The binder covers a highly charged surface on a bacterial GIY-YIG domain-containing protein, made of two helical stretches and nearby loops. The binder is a 77-residue minibinder that meets this surface with its second and third helices.

Target sequence: MAFDIDFGERGLIKEHIWKFLLFPEHWNNPANGIPHNLTWNEVPFNNAQINNVPADKKGIYCFVVKPDFNKLFETRYLFYIGQTTRSFRVRYKEYLDDQEGKGKPRPKVFTMLKLWKDCLHFYYADLVDDNHIEECEVKLLNTFVPKVNTDIPIAKIKPELKNIYE

Starting binder: MSEEVRQMYERIEEAKKNLRPKEFLSFLDKNFEAFQEGYDQKNEDQKALYVYFREQIDYAERKAKEDRRARNARAAQ

Computed backbone of the complex, before any changes:
């Protein structure tokens, strides 16, 4: 069946079709080893919020898309997990620059930053020790398996999980 | 290419040779902040230097991680 929309509009629709691992039993499995002491903080992702992101903290961050449609549809979509051993504010600024075309972000990261910019949020949990940060990132990646991360060749995702969205 | 941009490339490459990765990362962060205060996105040489800074920061982070892993392996002996 042919679509009634032109090819340009079909391309936009396909970019907005996204897959997620919605598996609460797996997420909640203690064997995943996620630290119980993670404290998550949230800011909207835009230039106006940069001073609300800590300049002196490091740890794990996530990009979460939070669409809101008048109580009919209120949810959180986990799109990307990352970490920084430098500073949350520095990393947040780098992503703001990427969104505006100043850097060379990976294509799927750029798509995320552009297509959902009006409902994109930055979540972060500070950690002190760099080894702990690295370990925590690996555990979170293999628990939630965000699709953007599976497209990154060097991501520390188990081989059996890398292709689940194909 | 302007002399200021060329000198910055030289300073970055010299620091890369002489500093440990974590120290190089600190050098990059400081100089990148200063560079961005005068940034002109209409200047093609500065746009290229911006990208170079971002690439060197990624490199330095990767190497600092490798150094940390090597230290941890020695400490486990």
């Amino acid at each position: 069946m042919a679509f009634d929309i032109d090819f340009g509009e079909r391309g936009l629709i396909k970019e907005h079709i996204w897959k997620f691992l919605l598996f609460p039993e797996h997420w909640n499995n203690p064997a995943n080893g996620i630290p119980h002491n993670l404290t998550w903080n949230e800011v909207p992702f835009n230039n106006a919020q940069i001073n609300n992101v800590p300049a002196d903290k490091k740890g794990i961050y996530c990009f979460v898309v939070k669409p809101d449609f008048n109580k009919l549809f209120e949810t959180r979509y986990l799109f990307y997990i990352g970490q920084t051993t430098r500073s949350f504010r520095v990393r947040y600024k780098e992503y703001l620059d990427d969104q505006e075309g100043k850097g060379k972000p990976r294509p799927k990261v750029f798509t995320m930053l552009k297509l959902w910019k009006d409902c994109l949020h930055f979540y972060y949990a500070d950690l002190v020790d760099d080894n702990h940060i690295e370990e925590c990132e690996v555990k979170l990646l293999n628990t939630f398996v965000p699709k953007v991360n599976t497209d990154i060749p060097i991501a520390k995702i188990k081989p059996e999980l890398k292709n689940i969205y194909e | 290419m302007s002399e200021e941009v060329r000198q910055m490339y030289e300073r970055i490459e010299e620091a890369k040779k002489n500093l440990r990765p974590k120290e190089f990362l600190s050098f990059l962060d400081k100089n990148f902040e200063a560079f961005q205060e005068g940034y002109d996105q209409k200047n093609e040489d500065q746009k290229a230097l911006y990208v170079y800074f971002r690439e060197q920061i990624d490199y330095a982070e990767r190497k600092a991680k490798e150094d940390r892993r090597a230290r941890n392996a020695r400490a486990a002996q």

Each trial mutates the template, meaning the best binder so far, and is compared with it. All structures and outcomes here are model predictions, plausible but untested by experiment.

Problem: Binder Q36, on helix 2, hydrogen-bonds to target K93. Classify the predicted effect of Q36→S on affinity: enhancing, neutral or detrimental?

Solution: Neutral, so the template stays. Serine makes no lasting contact, while binder Y50 gains one with target G103. The glutamine's bond seems dispensable.

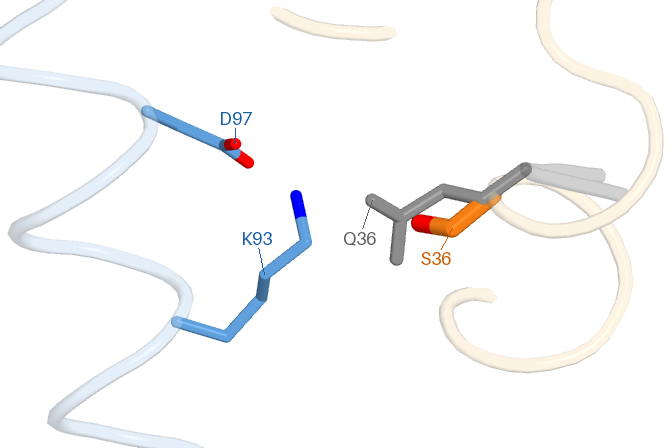
Q36→S near target K93 and D97, with the old side chain gray, the new one orange and target residues blue. Each close-up shows one of several predicted models, with close polar atoms joined by dashes; the text goes by what most predictions agree on, which may be fewer bonds.

Problem: Binder E23, on helix 2, has no stable target contact, and Q36 still bonds to target K93. What happens to predicted binding with E23→A + Q36→K?

Solution: It goes up, and this becomes the template. K36 forms a salt bridge with target D97, and binder E33 forms one with target K93. Better charge pairing is a plausible cause, though neither mutation is tested alone.

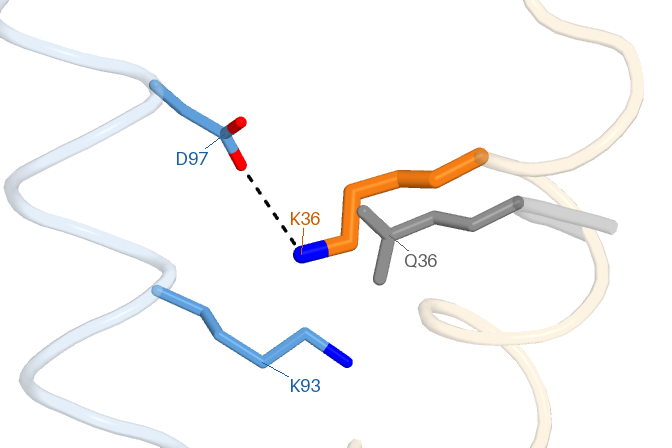
Q36→K with target K93 and D97.

Problem: Binder R69, on helix 3, pairs with target E134 but lies near the positive target K156. Is R69→H predicted to be neutral for binding?

Solution: No, it is beneficial and is carried forward. Histidine hydrogen-bonds to E134 and, being mostly uncharged, probably eases repulsion from K156. The gain comes even though binder R68 loses its salt bridge to target D130.

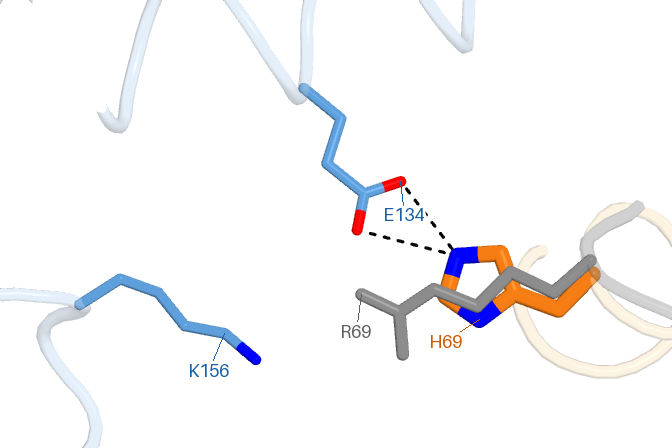
R69→H with target E134 and K156.

Problem: Binder E33 and K36 pair with target K93 and D97 respectively, while I57, on helix 3, grazes target R86 and E94. Explain what E33→D + K36→S + I57→V does to modelled binding.

Solution: It enhances binding, and all three mutations enter the template. D33 keeps the salt bridge, S36 hydrogen-bonds to target D97 and K102, and V57 remains peripheral. Binder D29 and F32 now rest against target V90, and F32 also against K93. The smaller side chains may together let helix 2 settle closer.

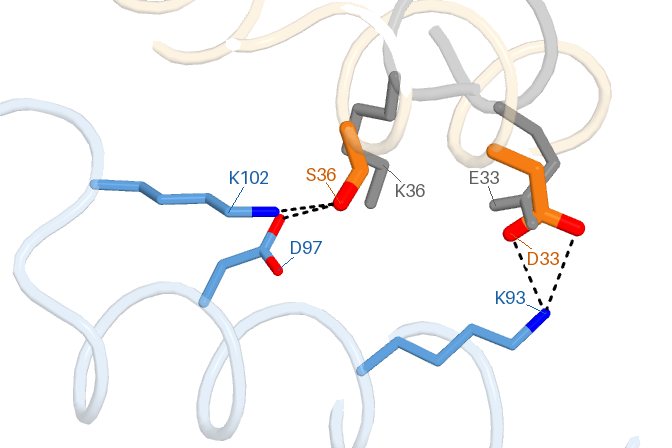
K36→S and E33→D with target K93, D97 and K102.

Problem: Binder K65, on helix 3, pairs with target E134 and sits near target K156. Is the expected effect of K65→I on affinity enhancing, neutral or detrimental?

Solution: Neutral, and it is not adopted. Isoleucine has no lasting target contact. Losing both an attraction and a repulsion may roughly balance out.

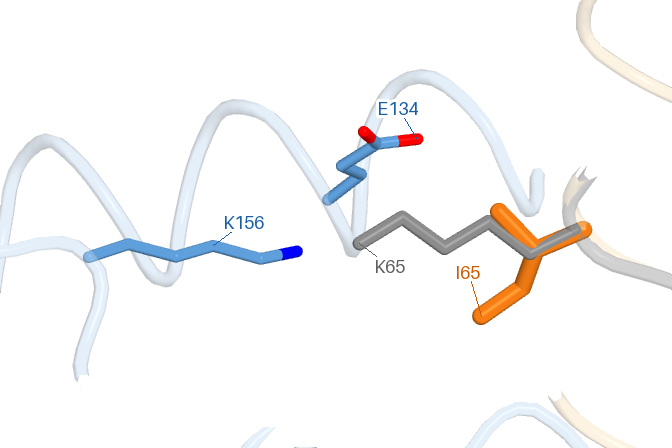
K65→I with target E134 and K156.

Problem: Binder R54, on helix 3, lies against target E94 and pairs with target D98, close to target R91. What happens to predicted binding with R54→D?

Solution: It falls sharply, and the model cannot place the binder reliably. A short, negative side chain probably forfeits the salt bridge and is repelled by this acidic patch.

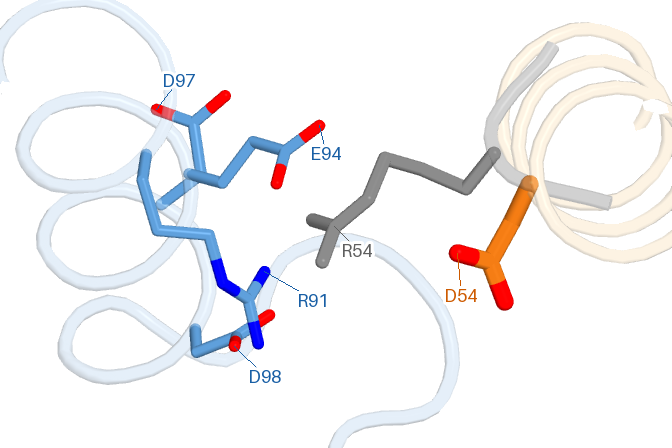
R54→D overlaid on the template's pose, with target R91, E94, D97 and D98.

Problem: On helix 3, binder A48 and Q56 have no stable target contacts, and V57 only brushes target R86 and E94. Is A48→E + Q56→E + V57→I neutral for computed binding?

Solution: No, it is detrimental and is dropped. Neither glutamate engages the target, but binder D29 and F32 lose target V90, and F32 loses K93. This trial alone cannot assign the blame.

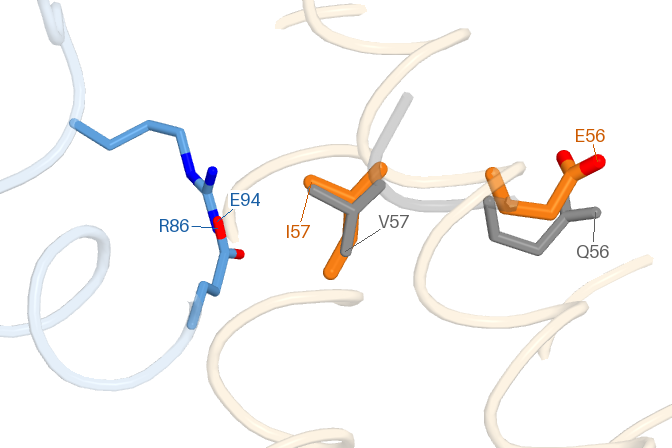
V57→I and Q56→E with target R86 and E94.

Problem: Binder F32, on helix 2, lies across target V90, K93, E94 and D97. Explain what F32→H does to predicted binding.

Solution: It leaves binding about the same, so the template keeps F32. Histidine gives up V90 but stays against K93 and E94 and hydrogen-bonds to D97. Binder Y39 also bonds to the backbone of target G103. Another flat ring can apparently serve here.

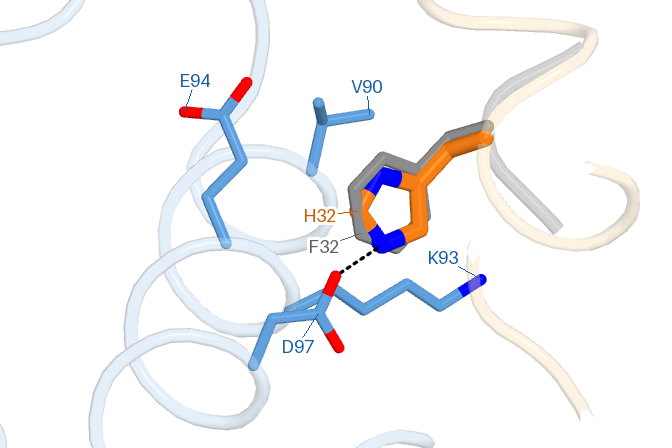
F32→H with target V90, K93, E94 and D97.

Problem: Binder V57 makes only glancing contact with target R86 and E94. Classify the predicted effect of V57→I alone: enhancing, neutral or detrimental?

Solution: Strongly detrimental, so valine stays. Isoleucine touches the target just as lightly, yet binder D29 and F32 again lose target V90, and F32 loses K93. The extra carbon may act indirectly, changing how helix 2 sits. The contacts do not explain why the loss is milder alongside the two glutamates.

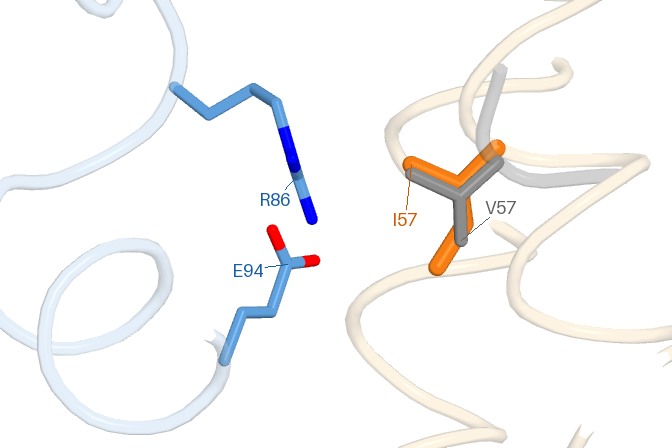
V57→I with target R86 and E94.

Problem: On helix 3, binder E61 pairs with target R86, and K65 with target E134. What happens to expected binding with E61→R + K65→E?

Solution: It drops steeply, with no dependable binding arrangement, and the pair is rejected. Each reversal would turn a salt bridge into a repulsion, though their separate costs are unknown.

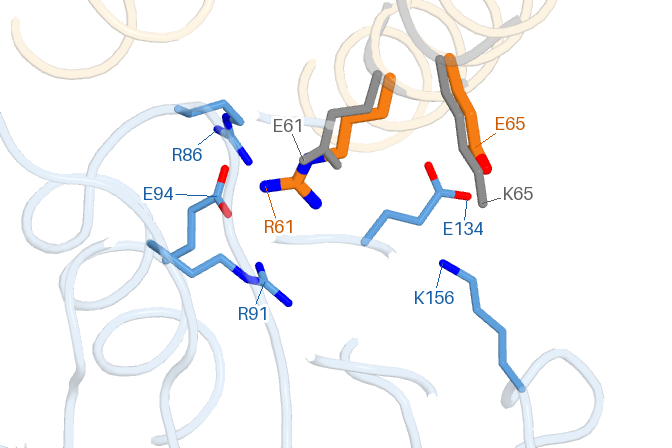
E61→R and K65→E overlaid on the template's pose, with target R86, R91, E94, E134 and K156.

Problem: On helix 2, binder D29 pairs with target R86 and touches V90, while F32 covers target V90, K93, E94 and D97. Is D29→E + F32→N neutral in the prediction?

Solution: No, it is highly detrimental and is discarded. E29 keeps the salt bridge, but N32 only skims K93. Binder D33 loses its pairing with K93, and S36 shifts its hydrogen bonding toward that lysine. Losing the ring may unseat the helix, although D29→E could contribute.

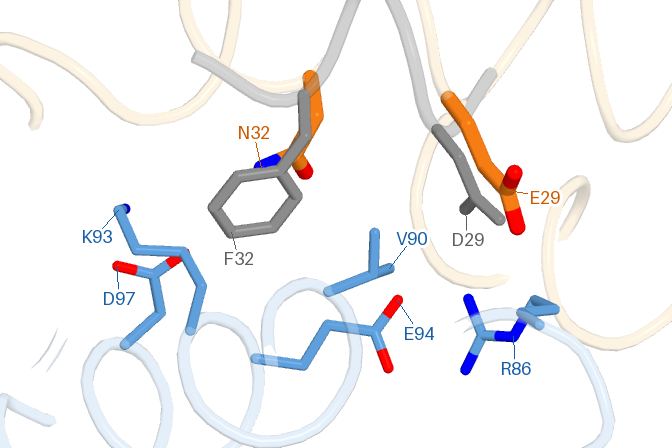
D29→E and F32→N with target R86, V90, K93, E94 and D97.

Problem: Binder S36 hydrogen-bonds to target D97 and K102, with a backbone bond to K102 as well. Explain what S36→P does to modelled binding.

Solution: It severely impairs binding, so serine stays. Proline holds no target contact, and binder F32 loses target D97. Proline cannot donate hydrogen bonds and probably distorts helix 2.

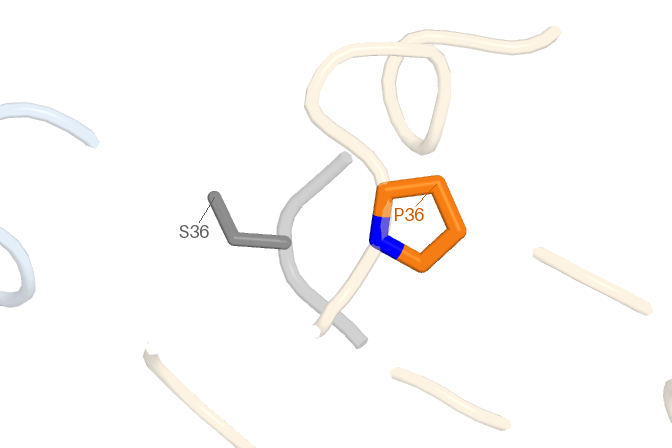
S36→P with the old binder overlaid on the new pose and no target residue near enough to draw.

Problem: Binder K30, on helix 2, has no stable target contact. Is the predicted effect of K30→E on affinity enhancing, neutral or detrimental?

Solution: Neutral, and the template is unchanged. Glutamate finds no partner either, which probably explains why this charge reversal is tolerated.

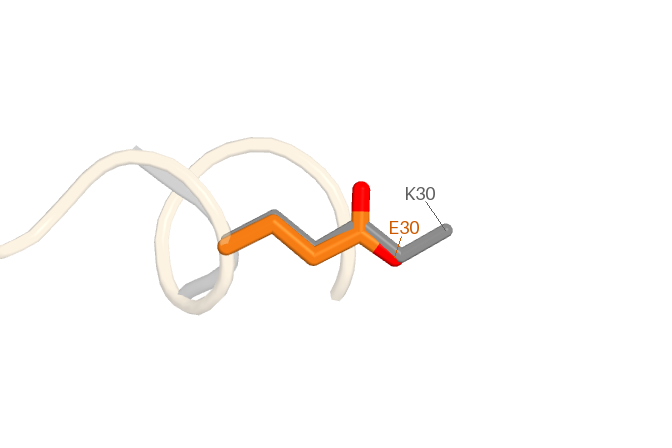
K30→E, with no target residue near enough to draw.

Problem: Binder Y50, on helix 3, hydrogen-bonds to target D97 and lies against target K102 and G103. Binder E61 and K65 pair with target R86 and E134. What happens to predicted binding with Y50→D + E61→Q + K65→Y?

Solution: It plunges, no reliable pose emerges, and the template stays. The set removes the charges behind both salt bridges and puts an acid near D97, and any of these changes could contribute.

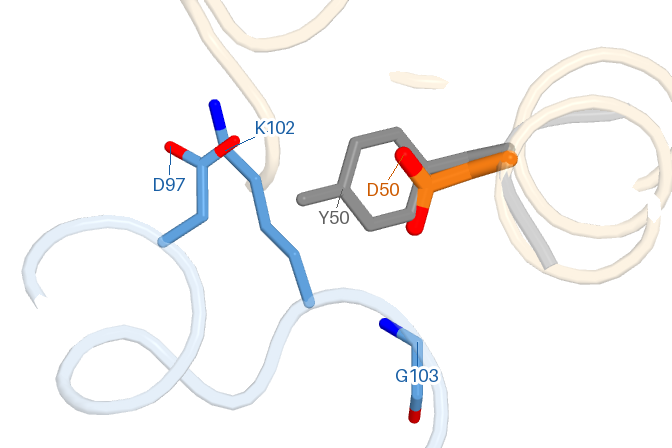
Y50→D overlaid on the template's pose, with target D97, K102 and G103.

Problem: Binder D29 pairs with target R86, Y50 bonds to target D97, and V51, on helix 3, rests on target G103 and K104. Is D29→N + Y50→H + V51→M expected to be neutral?

Solution: No, it is very detrimental and is set aside. The binder's position becomes uncertain. A lost charge, a shorter ring and a longer side chain against the target loop are all possible causes.

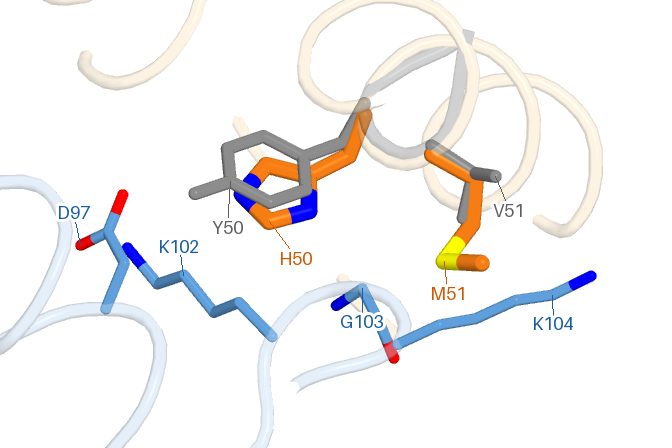
Y50→H and V51→M overlaid on the template's pose, with target D97, K102, G103 and K104.

Problem: Binder D33, on helix 2, forms a salt bridge with target K93. Explain what D33→L does to computed binding.

Solution: It impairs binding and is not kept. Leucine touches K93 but cannot pair with its charge. Binder F32 loses target D97, and S36 loses a hydrogen bond to target K102, suggesting that the salt bridge helps position its neighbors.

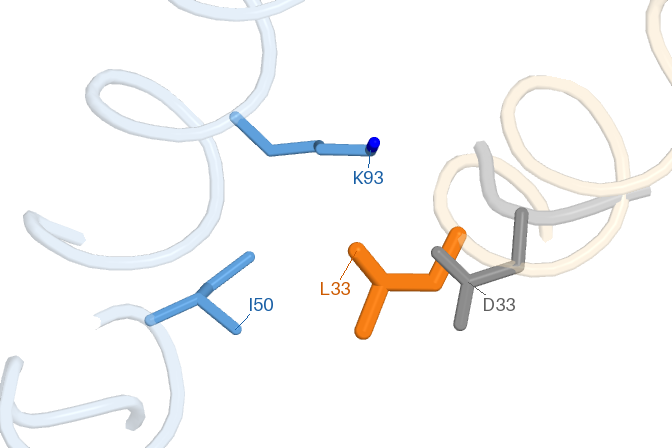
D33→L with target I50 and K93.

Problem: Binder E14, on helix 1, has no stable target contact, and V57 grazes target R86 and E94. Classify the predicted effect of E14→A + V57→I: enhancing, neutral or detrimental?

Solution: Strongly detrimental, so neither is adopted. A14 makes no lasting contact, and binder D29 and F32 lose the same contacts as with V57→I alone. Isoleucine is probably enough to explain the result.

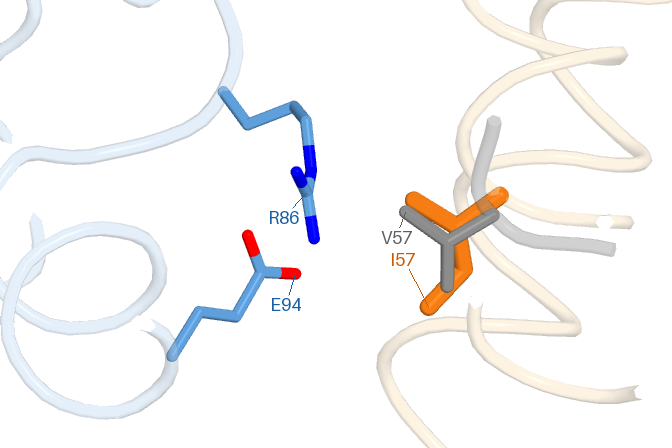
V57→I with target R86 and E94.

Problem: Binder D33 pairs with target K93, and Y50 bonds to target D97. Binder R68, on helix 3, contacts target D130, N131 and E134. What happens to predicted binding with D33→P + Y50→F + R68→K?

Solution: It falls a long way, with no trustworthy pose, and the template stays. Proline may disrupt helix 2, phenylalanine lacks the bonding hydroxyl, and lysine offers fewer hydrogen bonds than arginine. Their effects cannot be separated.

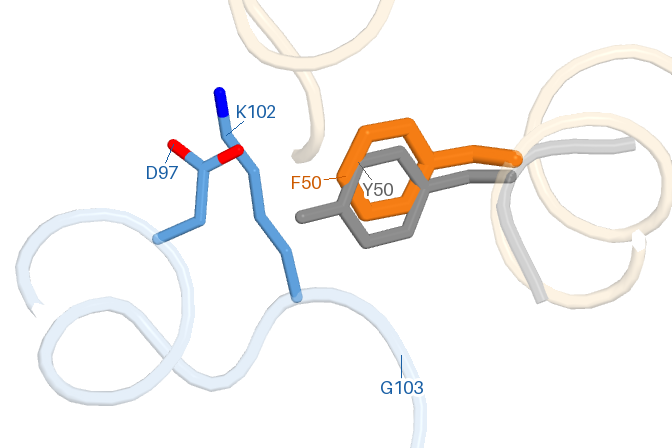
Y50→F overlaid on the template's pose, with target D97, K102 and G103.

The best design overall comes from the fourth trial and differs from the start by E23→A + E33→D + Q36→S + I57→V + R69→H. It is predicted to bind far better than the start, with a confidently modelled interface.

Final binder: MSEEVRQMYERIEEAKKNLRPKAFLSFLDKNFDAFSEGYDQKNEDQKALYVYFREQVDYAERKAKEDRHARNARAAQ

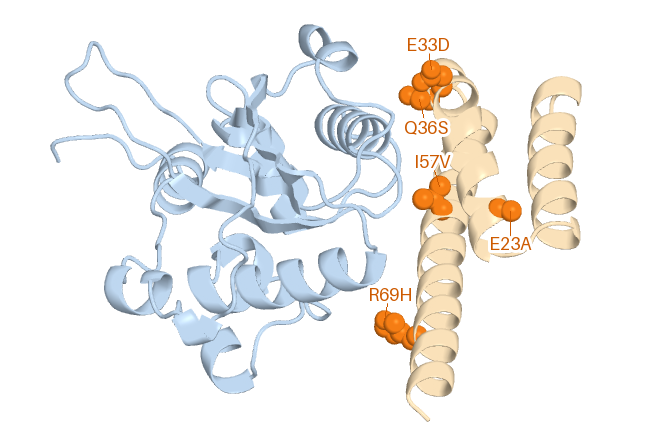
The whole final complex, with the target pale blue, the binder pale orange and side chains that differ from the start as orange spheres.

The predictions favor a binder that matches this target's charges locally: acids at binder positions 29 and 61 for target R86, an acid at 33 for target K93, and arginine at 54 for target E94 and D98. Single mutations support 33 and 54 most directly. At the target's D130 to E134 stretch, the best design uses binder R68 and N72, with histidine preferred to arginine at 69, near target K156.

For shape, the predictions favor a flat ring at binder position 32, and valine over isoleucine at 57 despite its slight target contact. Binder S36 and Y50 supply hydrogen bonds to target D97 and contact the target's K102 loop, though Y50 is never mutated alone. Binder positions 30 and 65 each tolerate a substitution. The changes to avoid, by these predictions, are reversed charges at interface salt bridges, proline on the binding face of helix 2, a hydrophobic replacement at 33 and extra bulk at 57.